Client: How does a nanobody grip a mostly helical site where greasy side chains lie among amides and charges? It has to cover the former without stranding the latter away from water.

The target is a transcription regulator, possibly a single domain: MGTSTDDSEASDEFPPEKRLEAPNTRLIKAGIATIPDMETLQECVAYENAHQNRTQILRRLKWKAEELREGEE

The starting nanobody is: QVQLQESGGGLVQPGGSLRLSCAASGFISNNQMMSWVRQAPGEGREWVSDINLKVDLTFYADSVKGRFTIARDNVKNTLYLLMDSLKSDDTAVYYCARRAGYSPPSNFAGYDHWGQGTQVTVSS

Predicted starting complex, target first:
């Protein structure tokens, strides 16, 4: 596909509403695992807070944040 | 109605520390996201830090990472901003605010409640 510019282009079309409104929890958790940086994660947390506000999903986002922060060291 | 009141500001030397508090006169739910936002003289507002109160997940602007800590005292219904290693460009009025939407943290139309602010001045 001639539209890919880097390894994250498919991720650029994965906004919080698509990532967090996937059809089942397994897909949502998989989508969270692919969050590339803290800025994307912050948008997802704000989206979840403003919409379904699910504790299980927010805890997954928290674990992902801890992973991303450890990688920034 | 929720009313937010900041305190703890003051004059401090570079390298010093302060703890700001944000007390709520109404209810702050664990379902809220709360923020600290600052405004230096003659400048626009700058987002500083967020906390999602449901899971205590925190975020920081690059300009304050490693120096500032947002925290909450669940018993007193109080939000804190612990500021260490203060620099002159941290001089500002600091506001606590409640996020109402999911817009970017620097989109201040997305905040529905604001405190009155507390002045922090960092000068030698």

Consultant: Every structure and outcome here is a computed view of the interface, not a laboratory measurement. Numbering runs sequentially along each chain, without an antibody scheme.

Client: The first round changes asparagine 52 to serine and phenylalanine 59 to aspartate in CDR2, and arginine 99 to glutamine in CDR3. Asn52 touches target Val45, Phe59 covers target Met38, Leu41, Gln42 and Val45, and Arg99 grazes target Ala46. Would this hurt the predicted grip?

Consultant: Yes, severely, and no reliable pose emerges. Putting a charge on that greasy patch is a plausible cause, but the replacements cannot be judged separately.

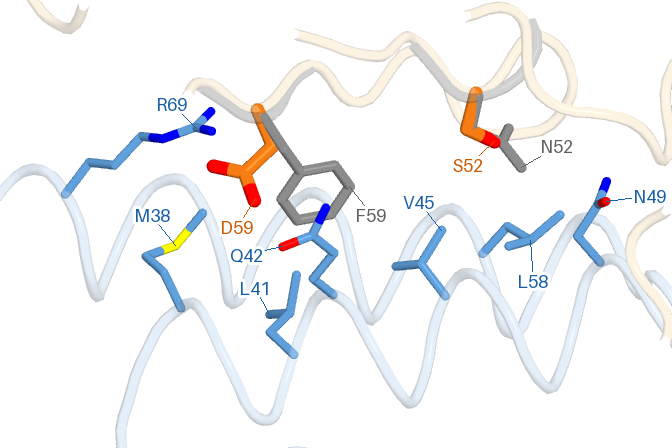
Phenylalanine 59 to aspartate and asparagine 52 to serine, overlaid on the earlier pose, with old side chains gray, new ones orange, and target residues including Met38, Leu41 and Val45 blue. These views use one predicted model apiece and draw its polar contacts as dashes; the text counts only contacts that most of the models share.

Client: Is asparagine 52 to lysine, beside target Val45, likely to strengthen binding?

Consultant: Yes, that is the prediction, and this becomes the baseline. Lys52 lies against target Val45, Asn49 and Leu58 and hydrogen-bonds to Asn49 and Asn53. Its carbon stem and polar tip seem suited to these mixed surroundings.

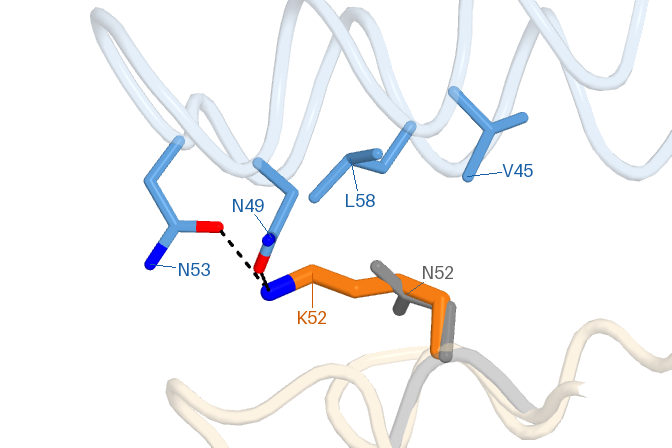
Asparagine 52 to lysine, with target Val45, Asn49, Asn53 and Leu58.

Client: In CDR1, Met33 rests on target Val45, Ala46 and Asn49. Is methionine 33 to leucine predicted to bind worse?

Consultant: No, they're comparable, so methionine stays. Leucine loses target Val45 but keeps the other two, apparently enough coverage.

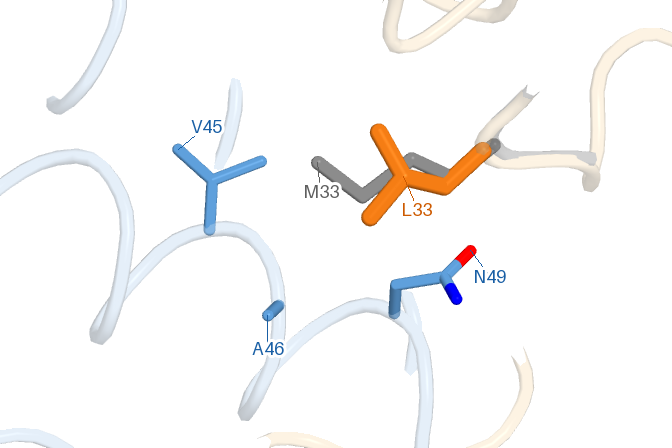
Methionine 33 to leucine, with target Val45, Ala46 and Asn49.

Client: Ser103 in CDR3 has no steady contact. Does serine 103 to glycine bind more tightly?

Consultant: Yes, in the prediction, and it joins the baseline. Gly103 only brushes target Glu43, while binder Arg99 gains a backbone hydrogen bond to target Asn49. Glycine's flexibility may let the loop settle better.

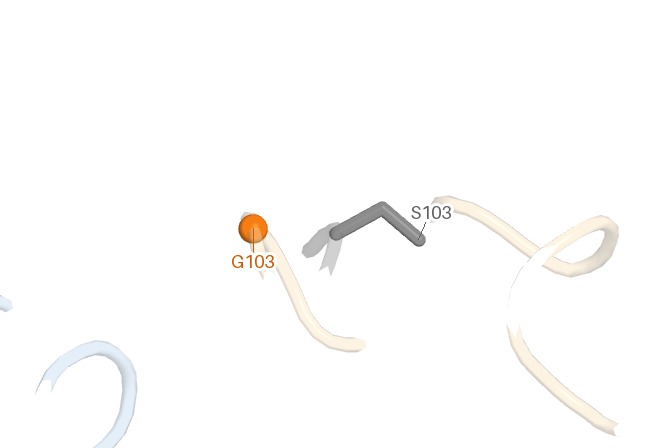
Serine 103 to glycine, with no target residue near enough to draw.

Client: Leu57 in CDR2 touches target Val45, Leu61 and Lys62. How does leucine 57 to lysine stack up?

Consultant: Far behind in predicted binding, with no dependable pose. A positive charge probably sits badly among two hydrophobic residues and another lysine.

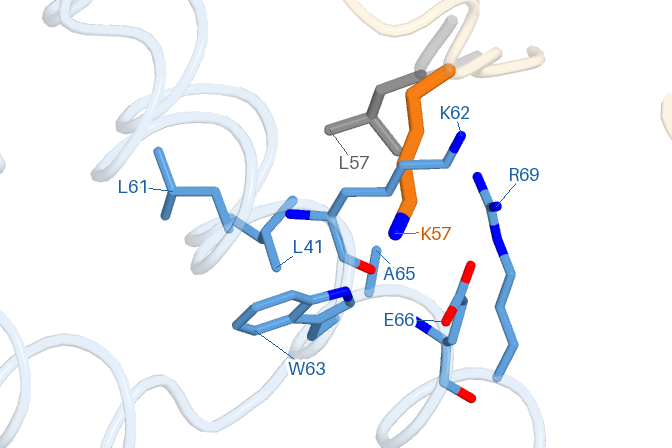
Leucine 57 to lysine, overlaid on the earlier pose near target Leu41, Leu61 and Lys62.

Client: Gln32 in CDR1 grazes target Asn49. Would glutamine 32 to tyrosine hurt the grip?

Consultant: No, predicted binding holds steady, and the baseline stands. The ring makes the same glancing contact, so its bulk seems to add little.

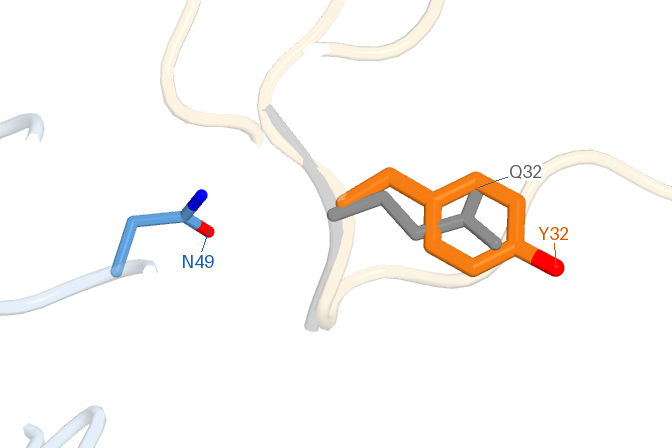
Glutamine 32 to tyrosine, with target Asn49.

Client: Asp50 in CDR2 hydrogen-bonds to target Gln42. Is aspartate 50 to arginine likely to strengthen binding?

Consultant: No, it is expected to weaken it greatly, and the binder cannot be placed reliably. Arginine probably cannot replace a short hydrogen-bond acceptor, and may crowd the interface.

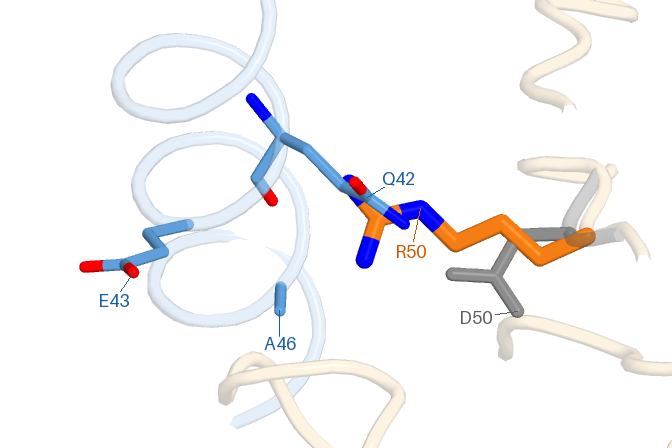
Aspartate 50 to arginine, overlaid on the earlier pose near target Gln42, Glu43 and Ala46.

Client: Binder Lys52 bonds to target Asn49 and Asn53. Is reverting lysine 52 to asparagine worse for binding?

Consultant: No, the predictions are comparable, and lysine stays. Asparagine touches target Val45 and Leu58 but makes neither bond. Lysine's earlier advantage does not reappear with binder Gly103 present, and the contacts don't explain why.

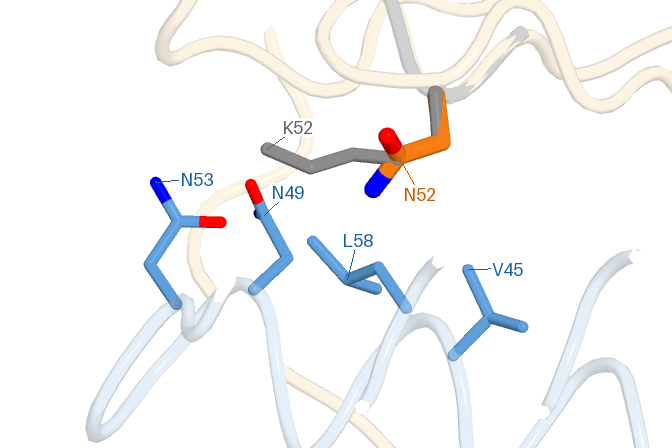
Lysine 52 to asparagine, with target Val45, Asn49, Asn53 and Leu58.

Client: Does methionine 33 to tyrosine, over target Val45, Ala46 and Asn49, bind more tightly?

Consultant: No, far less tightly as modelled. The pose shifts, Tyr33 finds no lasting contact, and binder Asn31 loses its hydrogen bond to target Asn53. The ring is probably too large for a space that accepts methionine or leucine.

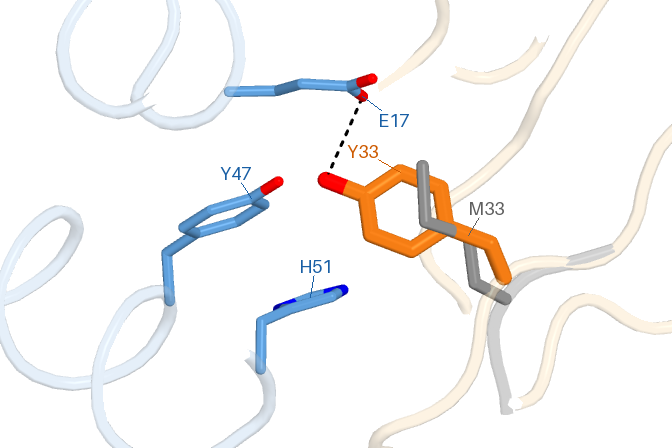
Methionine 33 to tyrosine, with the old binder overlaid on the new pose near target Glu17, Tyr47 and His51.

Client: Lys54 in CDR2 touches target Thr55 and bonds to the backbone of target Asn53. How does lysine 54 to glutamate compare?

Consultant: Roughly level in predicted binding, so it isn't kept. Glutamate hydrogen-bonds to target Thr55 instead, suggesting that the sign of the charge matters little here.

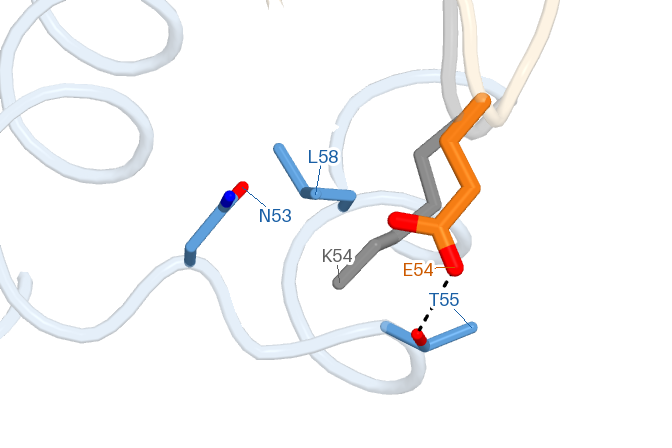
Lysine 54 to glutamate, with target Asn53, Thr55 and Leu58.

Client: Val55 in CDR2 meets target Leu58 and Arg59, and its backbone bonds to target Lys62. Would valine 55 to leucine hurt?

Consultant: No, binding is expected to hold, and valine stays. Those contacts all persist, so there seems to be room for another carbon.

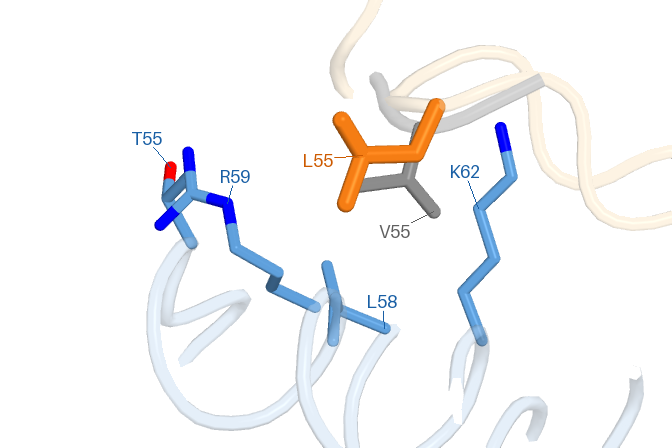
Valine 55 to leucine, with target Leu58, Arg59 and Lys62.

Client: Is lysine 54 to arginine, beside target Asn53 and Thr55, likely to strengthen binding?

Consultant: No, it is predicted to be neutral, leaving the baseline unchanged. Arginine bonds to target Thr55 and touches Leu58, apparently an even trade.

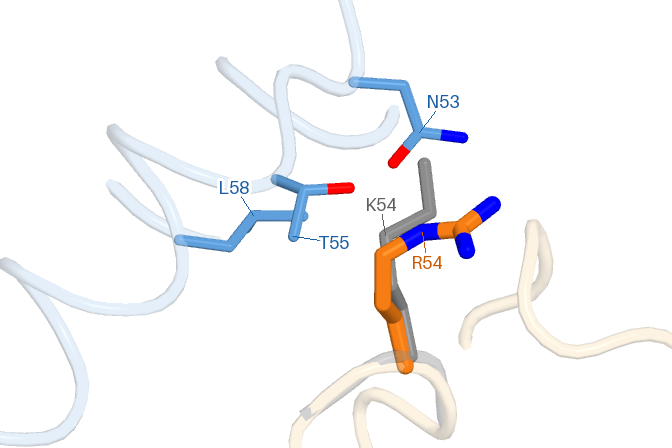
Lysine 54 to arginine, with target Asn53, Thr55 and Leu58.

Client: Lysine 52 to leucine replaces the binder residue linking target Asn49 and Asn53. Is it worse at binding?

Consultant: Yes, it is predicted to be worse. Leucine still touches target Val45, Asn49 and Leu58, but its side chain cannot hydrogen-bond. Since asparagine is tolerated, polarity may matter more than those particular bonds.

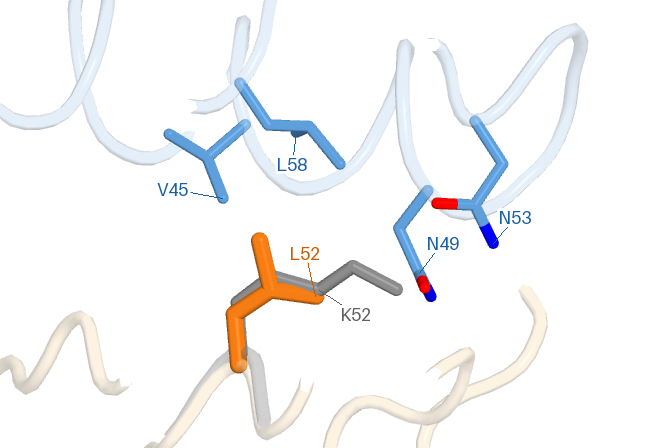
Lysine 52 to leucine, with target Val45, Asn49, Asn53 and Leu58.

Client: The next round changes asparagine 30 to aspartate, glutamine 32 to tyrosine and methionine 33 to leucine, all in CDR1. Asn30 has no steady partner, Gln32 skims target Asn49, and Met33 covers target Val45, Ala46 and Asn49. Does this bind more tightly?

Consultant: Yes, as computed, and all three enter the baseline. Asp30 still lacks a partner, Tyr32 skims target Asn49, and Leu33 touches target Ala46 and Asn49. These contacts don't explain the gain. The latter two replacements are neutral singly, so either aspartate or the combination could be responsible.

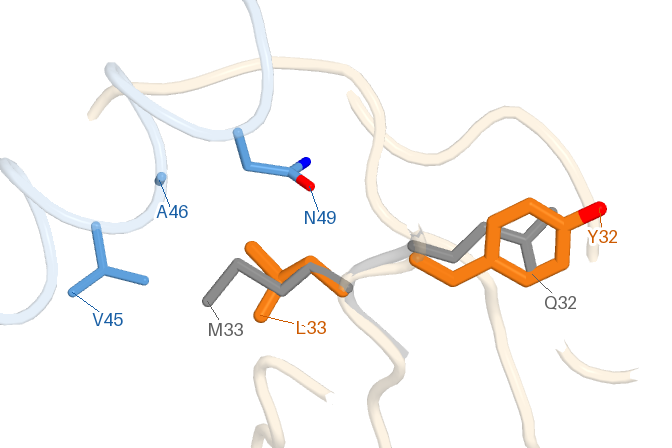
Methionine 33 to leucine and glutamine 32 to tyrosine, with target Val45, Ala46 and Asn49.

Client: How does valine 55 to isoleucine, against target Leu58 and Arg59, stack up?

Consultant: Roughly level in the prediction, so valine remains. Isoleucine keeps the backbone bond and adds packing against target Lys62, but these similar hydrophobic side chains appear interchangeable.

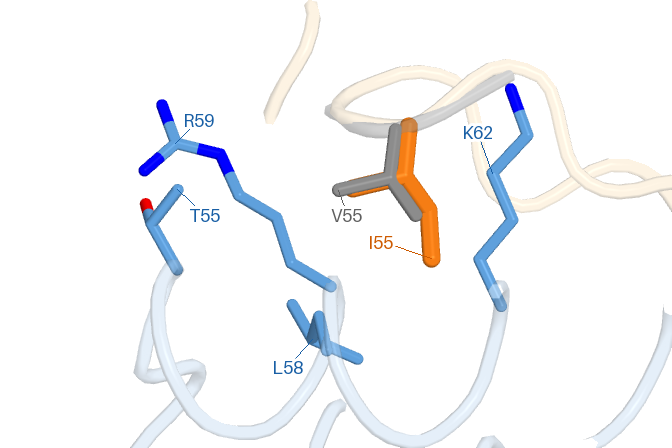
Valine 55 to isoleucine, with target Leu58, Arg59 and Lys62.

Client: Binder Lys52 still bonds to target Asn49 and Asn53. Would lysine 52 to leucine hurt this baseline's grip?

Consultant: Yes, predicted binding weakens sharply. Leucine retains only target Leu58, and binder Trp47 and Asp50 both lose their contacts with target Gln42. Removing the polar group seems to unsettle the wider interface.

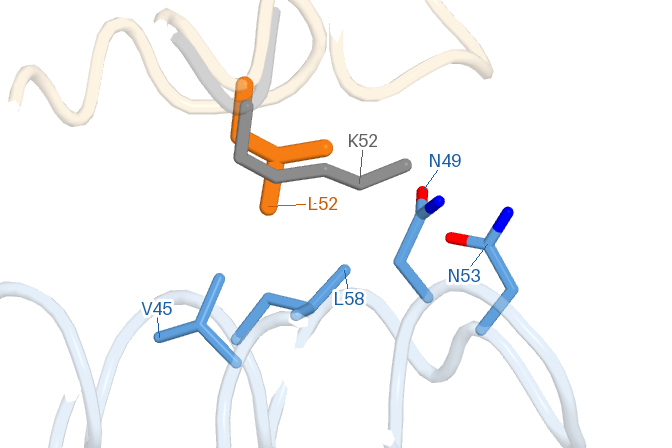
Lysine 52 to leucine, among target Val45, Asn49, Asn53 and Leu58.

Client: Now come valine 55 to leucine, arginine 99 to isoleucine and tyrosine 102 to arginine. Val55 meets target Leu58 and Arg59, Arg99's backbone bonds to target Asn49, and Tyr102 in CDR3 rests on target Ala46, Tyr47 and His51. Is stronger binding likely?

Consultant: No, much weaker binding is predicted, without a trustworthy pose. Binder Leu55 is tolerated alone on an earlier baseline, so suspicion falls on the CDR3 pair, perhaps the lost aromatic packing, though neither is isolated.

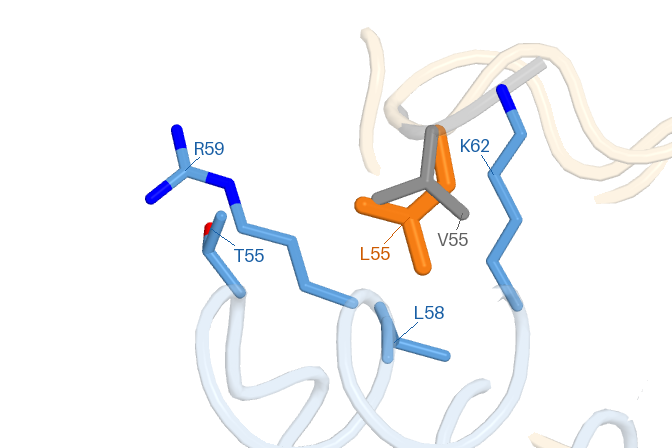
Valine 55 to leucine, overlaid on the earlier pose near target Leu58, Arg59 and Lys62.

Client: Binder Tyr32 brushes target Asn49. Is tyrosine 32 to arginine worse at binding?

Consultant: Yes, it is modelled as worse, even though arginine bonds to the backbone of target Asn49 and touches Asn53. Binder Asn31 loses its bond to target Asn53, but that also happens in neutral rounds, so the cause is unclear.

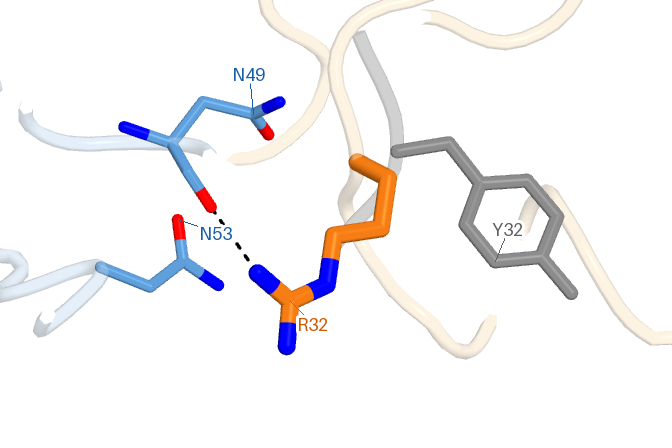
Tyrosine 32 to arginine, with target Asn49 and Asn53.

Client: Which design comes out best overall?

Consultant: The one carrying Asp30, Tyr32, Leu33, Lys52 and Gly103, predicted to bind far better than the start, with a confidently modelled interface.

Its sequence is: QVQLQESGGGLVQPGGSLRLSCAASGFISDNYLMSWVRQAPGEGREWVSDIKLKVDLTFYADSVKGRFTIARDNVKNTLYLLMDSLKSDDTAVYYCARRAGYGPPSNFAGYDHWGQGTQVTVSS

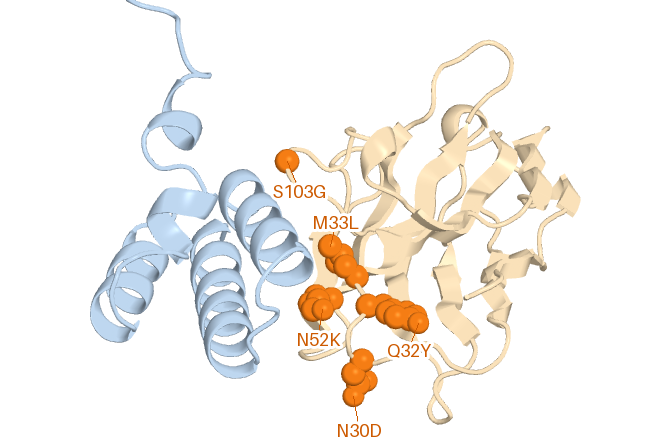
The final complex, with the target pale blue, the binder pale orange, and side chains that differ from the start as orange spheres.

Client: So what does this target want from a binder?

Consultant: The predictions favor hydrophobic cover interspersed with polar partners, largely from CDR2. Binder Phe59 covers the patch around target Met38 and Val45, binder Leu57 lies against target Lys62, and binder Tyr102 rests on target Ala46, Tyr47 and His51. Between them, binder Asp50 bonds to target Gln42, and position 52 suits a polar tip, with lysine reaching target Asn49 and Asn53.

Elsewhere on the binder, they favor leucine or methionine at 33, glycine at 103, and the three CDR1 replacements together. Position 54 accepts either charge, and 55 takes valine, leucine or isoleucine. They disfavor arginine at 32 or 50, lysine at 57, tyrosine at 33 and leucine at 52. The rings at 59 and 102 look worth keeping, although each is replaced only alongside other changes.